Reading a nanobody interface, mutation by mutation

Target, an HMA domain-containing protein from a Flavobacteriales bacterium: MFSRLFHKGVWIALVLCSTVPVAAQEGRHQVQAVVDGVRSPQHAHQAAVLIRQLPGVDMGRVDHNTRNLLLHLDPASPVTQAQLEQVIAPLGMSLRCYRRGPIDGTPFRHLDPRTCGQAPADR

Starting nanobody: EVQLVESGGGLVQPGGSLRLSCAASGYTFSSLALGWYRQAPGKGREFVAAILTNGNTLYADSVKGRFTISRDNSKNTVYLQMNSLRAEDTAVYYCAAIRNSPNPRLYWGQGTQVTVSS

Backbone model:
């Protein structure tokens, strides 16, 4: 009991061997930023609760020690830096070094709060 | 399970107004973020407005200044006041809710039709 008809139609199987570039699949997007004004782990948690309420967010966290914000969201999510800032501003927080892009399997790396947003060294 | 029921859709002339309502049940309402999305014929579903648990509001650029989202926690209801309606606002409008969770997702109502036509 085997369906060898697809074997005999080997050219159909070749058509099914589609390769879609990772960028064309538009999986989830990631947002990273540095958060200024985080005073404690509890304070960071308050921000995380709010950012998880944004349209299309799958995951959101704010880390007190690294001062990094991370979101995973639907590529169609309309969330902007300005909207994130509006949401966290009542907590006395603001963002620097905002970036958004597709999640492509690259290992996560924290932004360095000391250097992000600084002008390049002289020269 | 969050349940959402929309009402208030209908036919309206350009420049007119409608108020949509959405009653929520099956979860603590004050712990829900609430919003509205819309889908025009032949298009994908698009974000319109949201109101967070802290009362903060967000709007799509296309509706800012014309639409107002509000919530009444005593009635477990979210509203969308739509003013200065245009033909391009014609769509099915969906109420949406997000439970407070580390892995949030949207819950949807059945939708209500809004038609803006002369």
């Amino acid at each position: 009991m085997f369906s060898r008809l697809f074997h005999k139609g080997v050219w159909i199987a070749l058509v099914l061997c589609s390769t879609v570039p990772v960028a064309a699949q538009e999986g989830r997007h990631q947002v990273q930023a540095v958060v200024d004004g985080v005073r404690s782990p509890q304070h960071a948690h308050q921000a995380a609760v709010l950012i998880r309420q944004l349209p299309g967010v799958d995951m959101g966290r704010v880390d007190h020690n690294t001062r990094n914000l991370l979101l995973h969201l639907d590529p169609a999510s309309p969330v902007t830096q300005a909207q994130l800032e509006q949401v966290i501003a009542p907590l006395g927080m603001s963002l620097r070094c905002y970036r958004r892009g597709p999640i492509d399997g690259t290992p996560f790396r924290h932004l360095d709060p000391r250097t992000c947003g600084q002008a390049p060294a002289d020269r | 399970e969050v349940q959402l029921v929309e009402s208030g859709g209908g036919l309206v002339q350009p420049g007119g107004s409608l108020r949509l309502s959405c009653a929520a049940s099956g979860y603590t309402f004050s712990s829900l973020a609430l919003g509205w999305y819309r889908q025009a014929p032949g298009k994908g579903r698009e974000f319109v407005a949201a109101i967070l648990t802290n009362g903060n509001t967000l709007y799509a650029d296309s509706v800012k200044g014309r639409f107002t989202i509000s919530r009444d926690n005593s009635k477990n209801t979210v509203y969308l006041q739509m003013n200065s309606l245009r033909a391009e606002d014609t769509a099915v409008y969906y109420c949406a809710a997000i439970r407070n969770s580390p892995n949030p997702r949207l819950y949807w109502g059945q939708g209500t039709q809004v038609t803006v036509s002369s």

The site includes a helical stretch of the target around Leu50, Arg52 and Gln53, a loop from Leu54 to Val57, strand residues Asp58, Met59 and Arg61, and another helical stretch bearing Gln83, Gln86 and Val87. Numbering is sequential along each chain, with no antibody scheme. Nothing was measured experimentally; all structures and binding outcomes are computational predictions.

Each mutant is built on and compared with the working design, the best so far. Mutated residues always belong to the binder.

1. Q: CDR2's Leu52 rests against target Gln53 and Val87, and CDR3's Pro104 against target Arg52 and Asp58. What does Leu52Thr/Pro104Leu do? A: It ranks far worse, with no reliable placement on the target. Shortening the leucine or freeing the proline's backbone could be responsible.

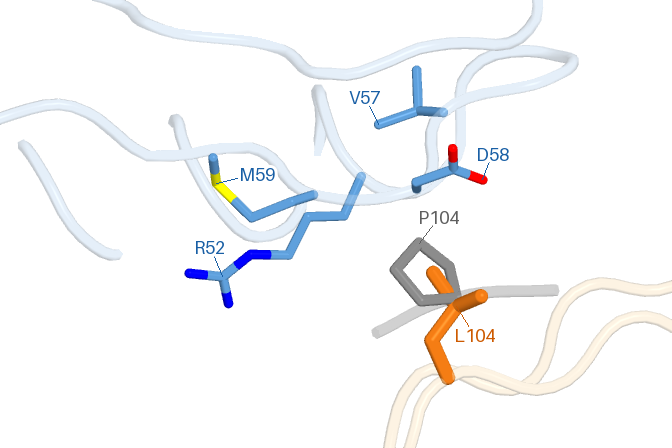
Pro104Leu overlaid on the earlier pose near target Arg52 and Asp58, with the old side chain gray, the new orange and target residues blue. The close-ups each come from a single predicted structure, whose polar contacts are dashed; the discussion ignores those that don't recur across predictions.

2. Q: With the same contacts at stake, how does Leu52Phe/Pro104Gly fare? A: Binding is predicted to weaken sharply, and the model cannot settle on a complex. Glycine may loosen CDR3, but its effect is not separated from the phenylalanine's.

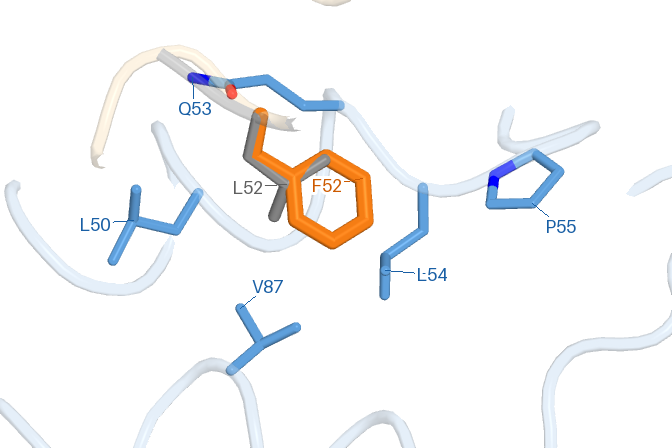
Leu52Phe overlaid on the earlier pose near target Gln53 and Val87.

3. Q: CDR1's Ala33 touches target Gln53, and Pro104 meets target Arg52 and Asp58. What about Ala33Val/Pro104Gly? A: This ranks far worse, without a dependable pose. Every mutant lacking Pro104 has suffered, suggesting that its rigidity matters, though it never changes alone.

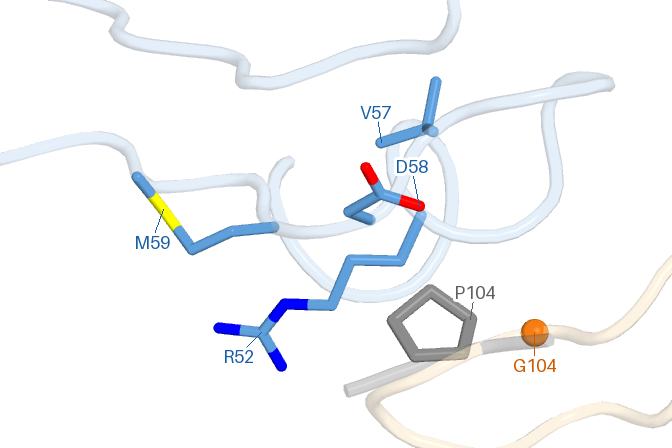
Pro104Gly near target Arg52 and Asp58.

4. Q: Leu52 contacts target Gln53 and Val87, while Tyr59 grazes target Gln83 and Ser101 grazes target Arg52. What follows from Leu52Asn/Tyr59Phe/Ser101Glu? A: Predicted binding is much weaker and the placement uncertain. Polar asparagine may suit the target's valine poorly, but the three effects cannot be untangled.

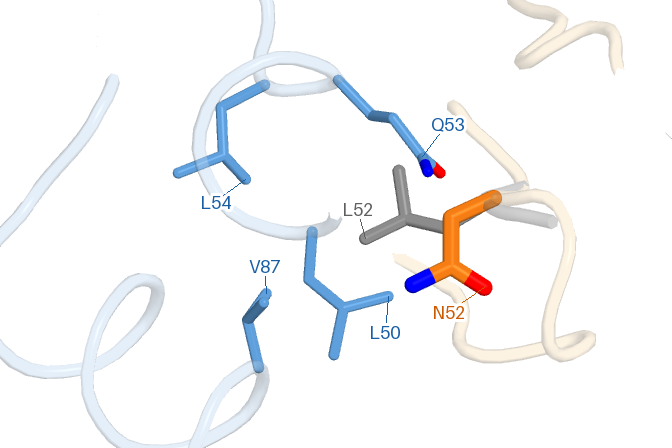
Leu52Asn overlaid on the earlier pose near target Gln53 and Val87.

5. Q: Near Leu52 and its contacts, CDR2's Asn56 hydrogen-bonds to the backbone of target Gln86. How does Leu52Gln/Asn56Leu compare? A: It ranks far worse, and no trustworthy pose emerges. Glutamine makes a hydrophobic contact polar and leucine cannot keep the side-chain hydrogen bond, so either could contribute.

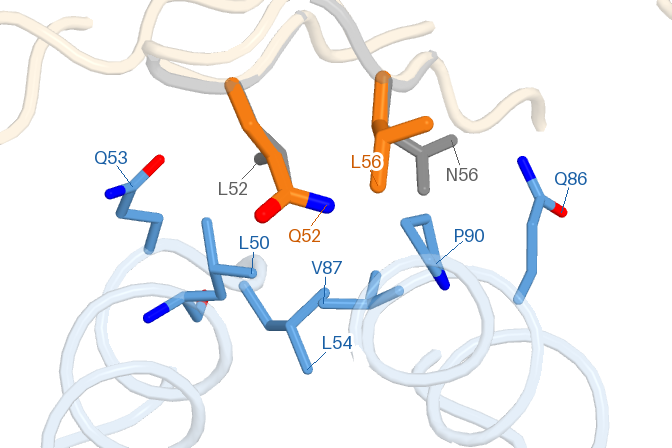
Leu52Gln/Asn56Leu overlaid on the earlier pose near target Gln53, Gln86 and Val87.

6. Q: In CDR3, Pro102 brushes target Arg52 and Asp58, and Leu106 has no lasting contact. What does Pro102Asp/Leu106Arg do? A: It is predicted to strengthen binding and becomes the working design. Asp102 forms a salt bridge with target Arg52, and Arg106 hydrogen-bonds to the backbone of target Val57. These gains probably outweigh Pro104's lost contact with target Arg52.

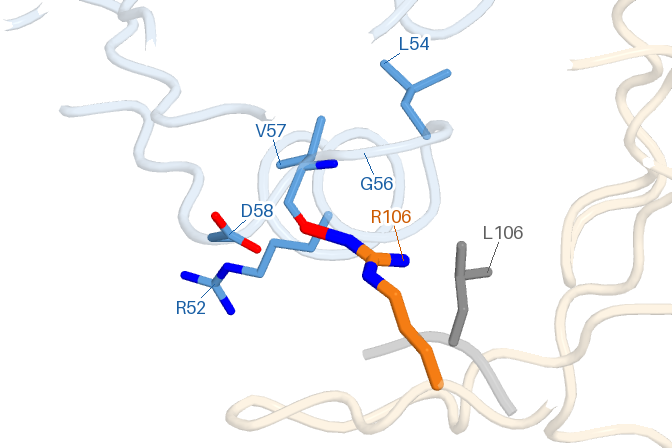
Leu106Arg near target Gly56 and Val57, with the old binder overlaid on the new pose.

7. Q: Leu52 lies against target Gln53 and Val87, and Leu58 against target Leu54, Gln83 and Val87. How does Leu52Tyr/Leu58Ile fare? A: It ranks far worse, with no credible docking. A polar-tipped ring or branching close to the backbone may disturb this largely hydrophobic patch.

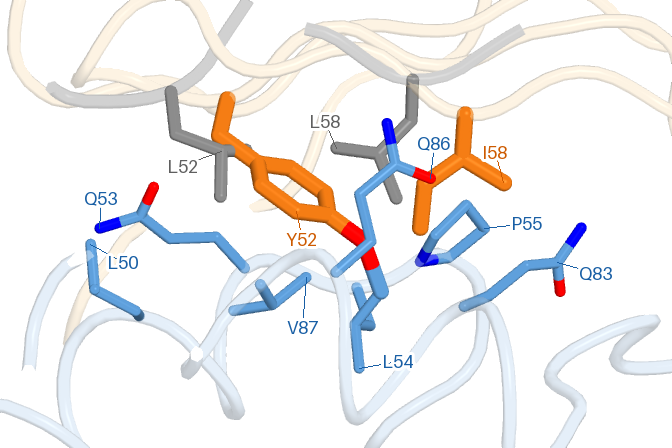
Leu52Tyr/Leu58Ile near target Gln53, Leu54, Gln83 and Val87.

8. Q: Asn56 and Arg106 bond to the target backbone at Gln86 and Val57, respectively. What comes of Asn56Leu/Arg106Ser? A: It ranks better, and both mutations enter the working design. Leu56 nestles against target Leu50 and Val87, while Ser106 makes no steady contact. The binder shifts: Ile98 trades target Gln53 for Pro55, and Arg99 gains a backbone bond to target Gly56, though it also nears the like-charged target Arg28. Covering hydrophobic surface plausibly helps, and mutant 5's result now points more toward Leu52Gln.

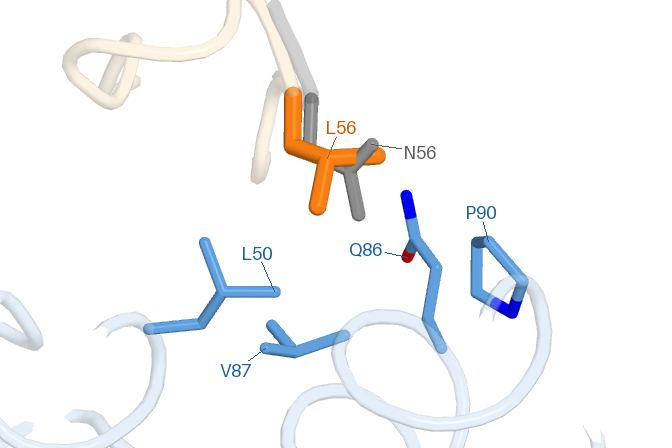
Asn56Leu near target Leu50, Gln86 and Val87.

9. Q: Leu56 covers target Leu50 and Val87, and Ser101 now hydrogen-bonds with target Arg52, Val57 and Asp58. What does Leu56Phe/Ser101Val do? A: It is predicted to weaken binding. Phe56 meets target Gln86, Val87 and Pro90 but leaves Leu50. Val101 keeps the backbone bonds to target Arg52 and Val57 but loses the bond to Asp58, and Asp102's salt bridge disappears. The added packing apparently does not repay these losses.

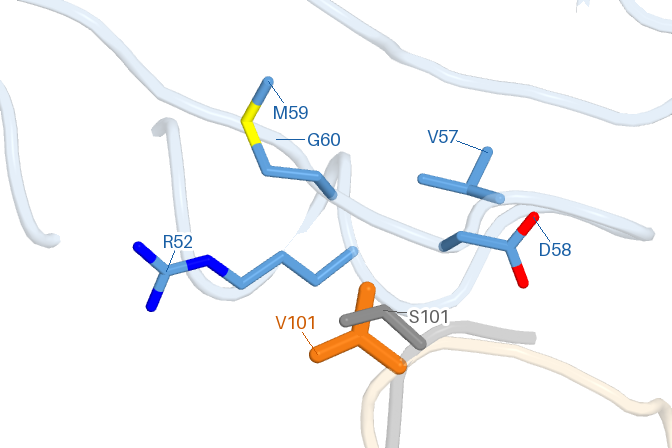
Ser101Val near target Arg52, Val57, Asp58 and Met59.

10. Q: CDR3's Ile98 touches target Pro55, and Ser106 has no steady partner. How does Ile98Trp/Ser106Arg compare? A: It ranks about the same, so the working design stands. Trp98 lies against target Gln53 and bonds to its backbone, and Arg106 regains target Val57. Asp102 pairs with target Arg61, and Asn103 makes a backbone bond with target Asp58. However, Arg99 loses its links to target Gly56 and Asp58, so gains and losses may cancel.

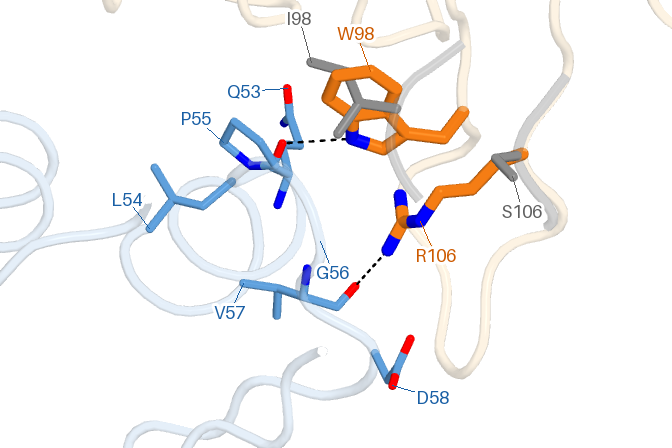
Ile98Trp/Ser106Arg near target Gln53, Pro55 and Val57, with the old binder overlaid on the new pose.

11. Q: CDR2's Asn54 touches target Leu50, and Ser101 bonds with target Arg52, Val57 and Asp58. What about Asn54Leu/Ser101Thr? A: Predicted binding weakens greatly, and the pose is unresolved. Threonine, branched like valine, may crowd position 101, but Asn54Leu could equally be the cause.

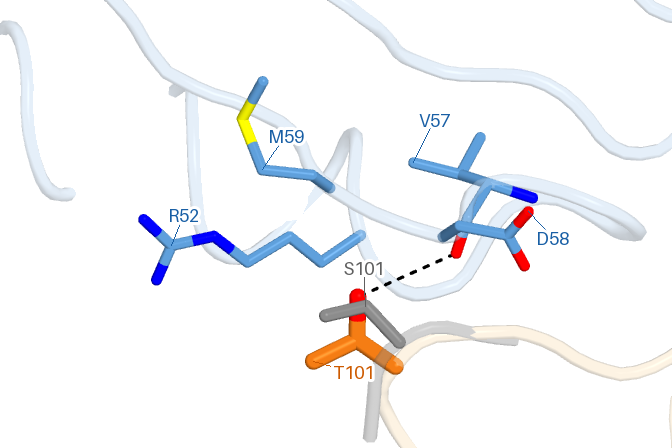
Ser101Thr near target Arg52, Val57 and Asp58.

12. Q: Leu52 now sits against target Gln53 and Leu54, and Ser101 has the same partners as before. What does Leu52Phe/Ser101Ala do? A: The ranking hardly moves, and neither mutation is kept. Phe52 additionally reaches target Leu50 and Val87, while Asn54 loses target Leu50. Ala101 retains the backbone bonds to target Arg52 and Val57. A ring can evidently fit at 52 in this setting, and the serine hydroxyl seems dispensable.

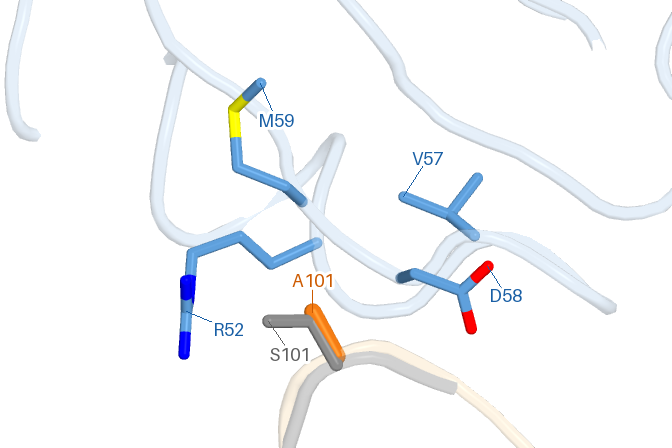
Ser101Ala near target Arg52, Val57 and Asp58.

13. Q: Ala50 in CDR2 and Ser106 lack steady contacts, while Ile98 touches target Pro55. How does Ala50Val/Ile98Trp/Ser106Arg fare? A: It ranks better and becomes the working design. Mutant 10's main changes recur, including the Asp102 salt bridge to target Arg61, and Val50 now meets target Pro55. Only Ala50Val distinguishes the two mutants, so it earns the credit in this background, probably by covering the proline that residue 98 leaves.

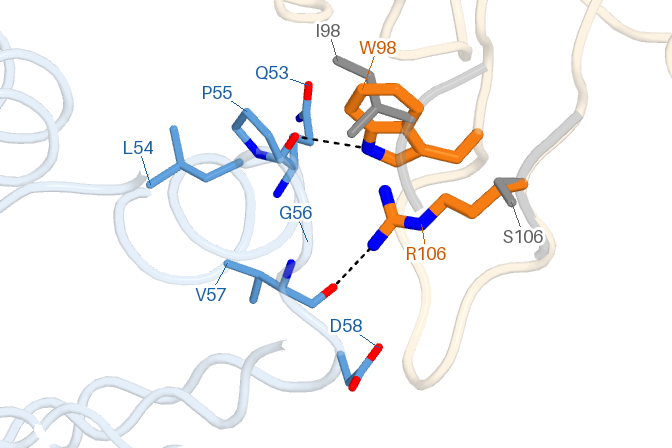
Ile98Trp/Ser106Arg near target Gln53, Pro55 and Val57, with the old binder overlaid on the new pose.

14. Q: Leu56 rests on target Val87, and Asp102 pairs with target Arg61. What follows from Leu56Ser/Asp102Pro? A: Binding is predicted to weaken sharply. Ser56 holds no steady contact, Pro102 only skims the target, and Asn103 loses its backbone bond to target Asp58. Giving up a hydrophobic contact and a salt bridge together is the likely cost.

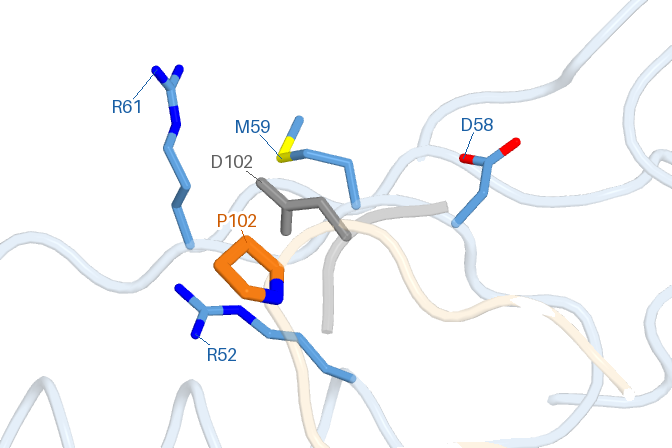
Asp102Pro near target Arg52, Asp58 and Arg61.

15. Q: Leu58 contacts target Gln83 and Gln86, and CDR3's Asn100 hydrogen-bonds to target Arg52 and the backbone of Val49. What does Leu58Ile/Asn100Tyr do? A: It ranks worse. Ile58 keeps only target Gln83, and Tyr100 touches target Val49 and Arg52 without bonding to them. The links from Asp102 and Asn103 also vanish, suggesting that CDR3's polar contacts depend on one another.

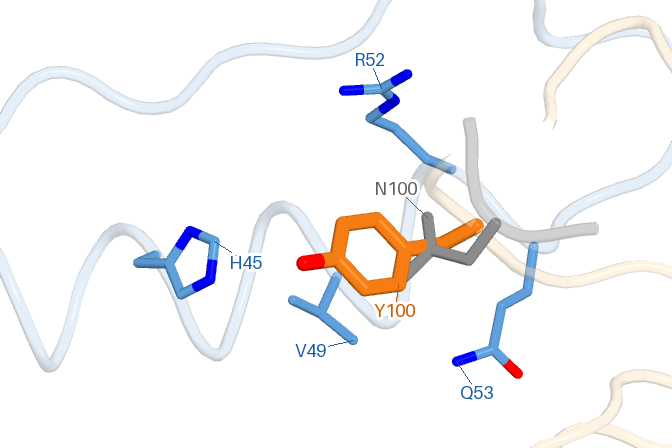
Asn100Tyr near target Val49, Arg52 and Gln53.

16. Q: Leu56 touches target Val87, and Asn103 makes a backbone bond with target Asp58. How does Leu56Trp/Asn103Tyr compare? A: Predicted binding is far weaker. Trp56 reaches target Gln86, Val87 and Pro90, and Tyr103 bonds to the backbone of target Asp58 and Met59. But the binder shifts, pulling Leu52 off target Val87, and Thr57 and Leu58 off target Gln86. The extra bulk may unseat CDR2.

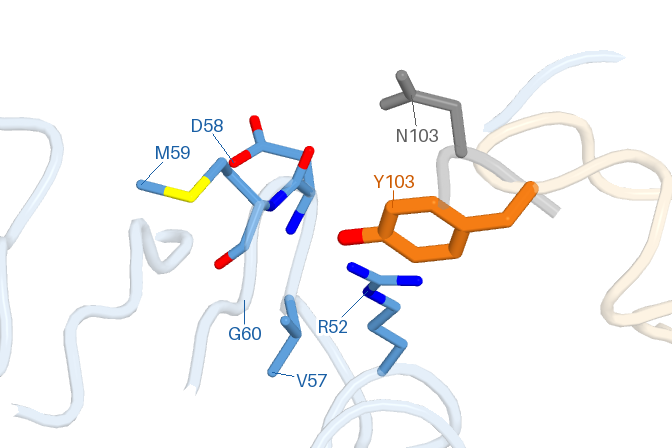
Asn103Tyr near target Arg52, Asp58 and Met59.

17. Q: Leu52 contacts target Gln53 and Val87, Asn100 bonds to target Val49 and Arg52, and Ser101 now only grazes target Arg52 and Asp58. What about Leu52Phe/Asn100Ile/Ser101Gly? A: It ranks far worse. In a different pose, Phe52 meets target Pro55, Ile100 merely touches target Gln53, and Gly101 hardly engages. Since mutant 12 tolerates Phe52, lost hydrogen bonds at 100 or a looser loop are plausible causes.

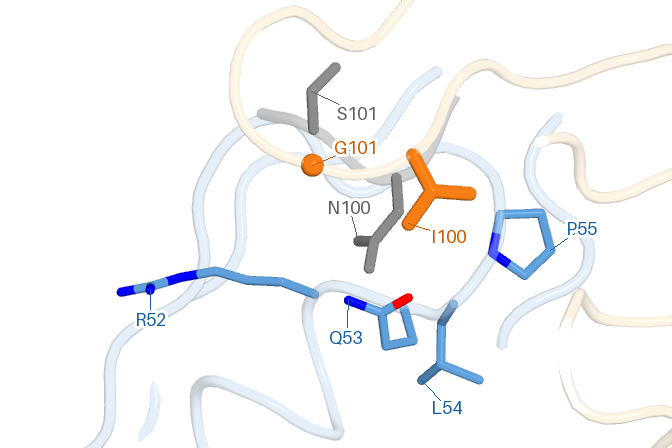
Asn100Ile/Ser101Gly near target Arg52 and Gln53, with the old binder overlaid on the new pose.

The best design is mutant 13, which carries Ala50Val/Asn56Leu/Ile98Trp/Pro102Asp/Leu106Arg relative to the start. It ranks far better than the starting nanobody, with a confidently predicted interface.

Final sequence: EVQLVESGGGLVQPGGSLRLSCAASGYTFSSLALGWYRQAPGKGREFVAVILTNGLTLYADSVKGRFTISRDNSKNTVYLQMNSLRAEDTAVYYCAAWRNSDNPRRYWGQGTQVTVSS

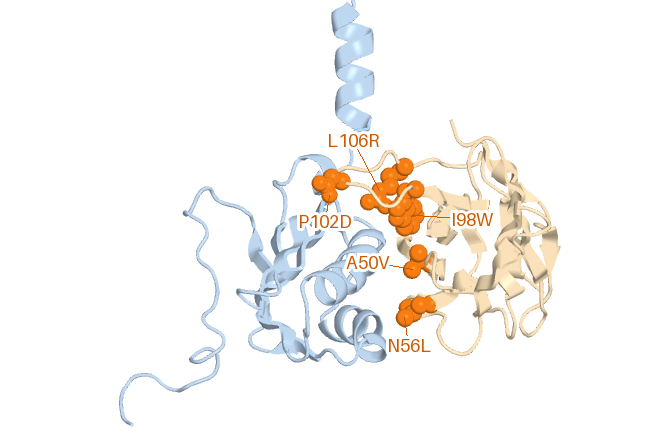
The final complex, with the target pale blue, the binder pale orange and side chains that differ from the start as orange spheres.

What does this target want? The predictions favor medium-sized hydrophobic side chains in CDR2: Val50 on target Pro55, Leu52 and Leu56 on target Val87, and Leu58 against target Gln83 and Gln86. Val50 has the clearest support, since the other positions only change in combination. Target Gln53 is a hub, met by binder Ala33, Leu52, Thr53, Trp98 and Asn100.

In CDR3, they favor polar partners: Asn100 for target Val49 and Arg52, an acid at 102 for a target arginine, and Asn103's backbone for target Asp58. Trp98 and Arg106 bond to the target backbone, but bring a predicted gain as a pair only alongside Val50.

The predictions discourage polar residues at binder position 52, serine or large rings at 56, isoleucine at 58, branching at 101, and replacing Asn100 or Pro104. Extra contacts do not appear to pay when they displace existing ones.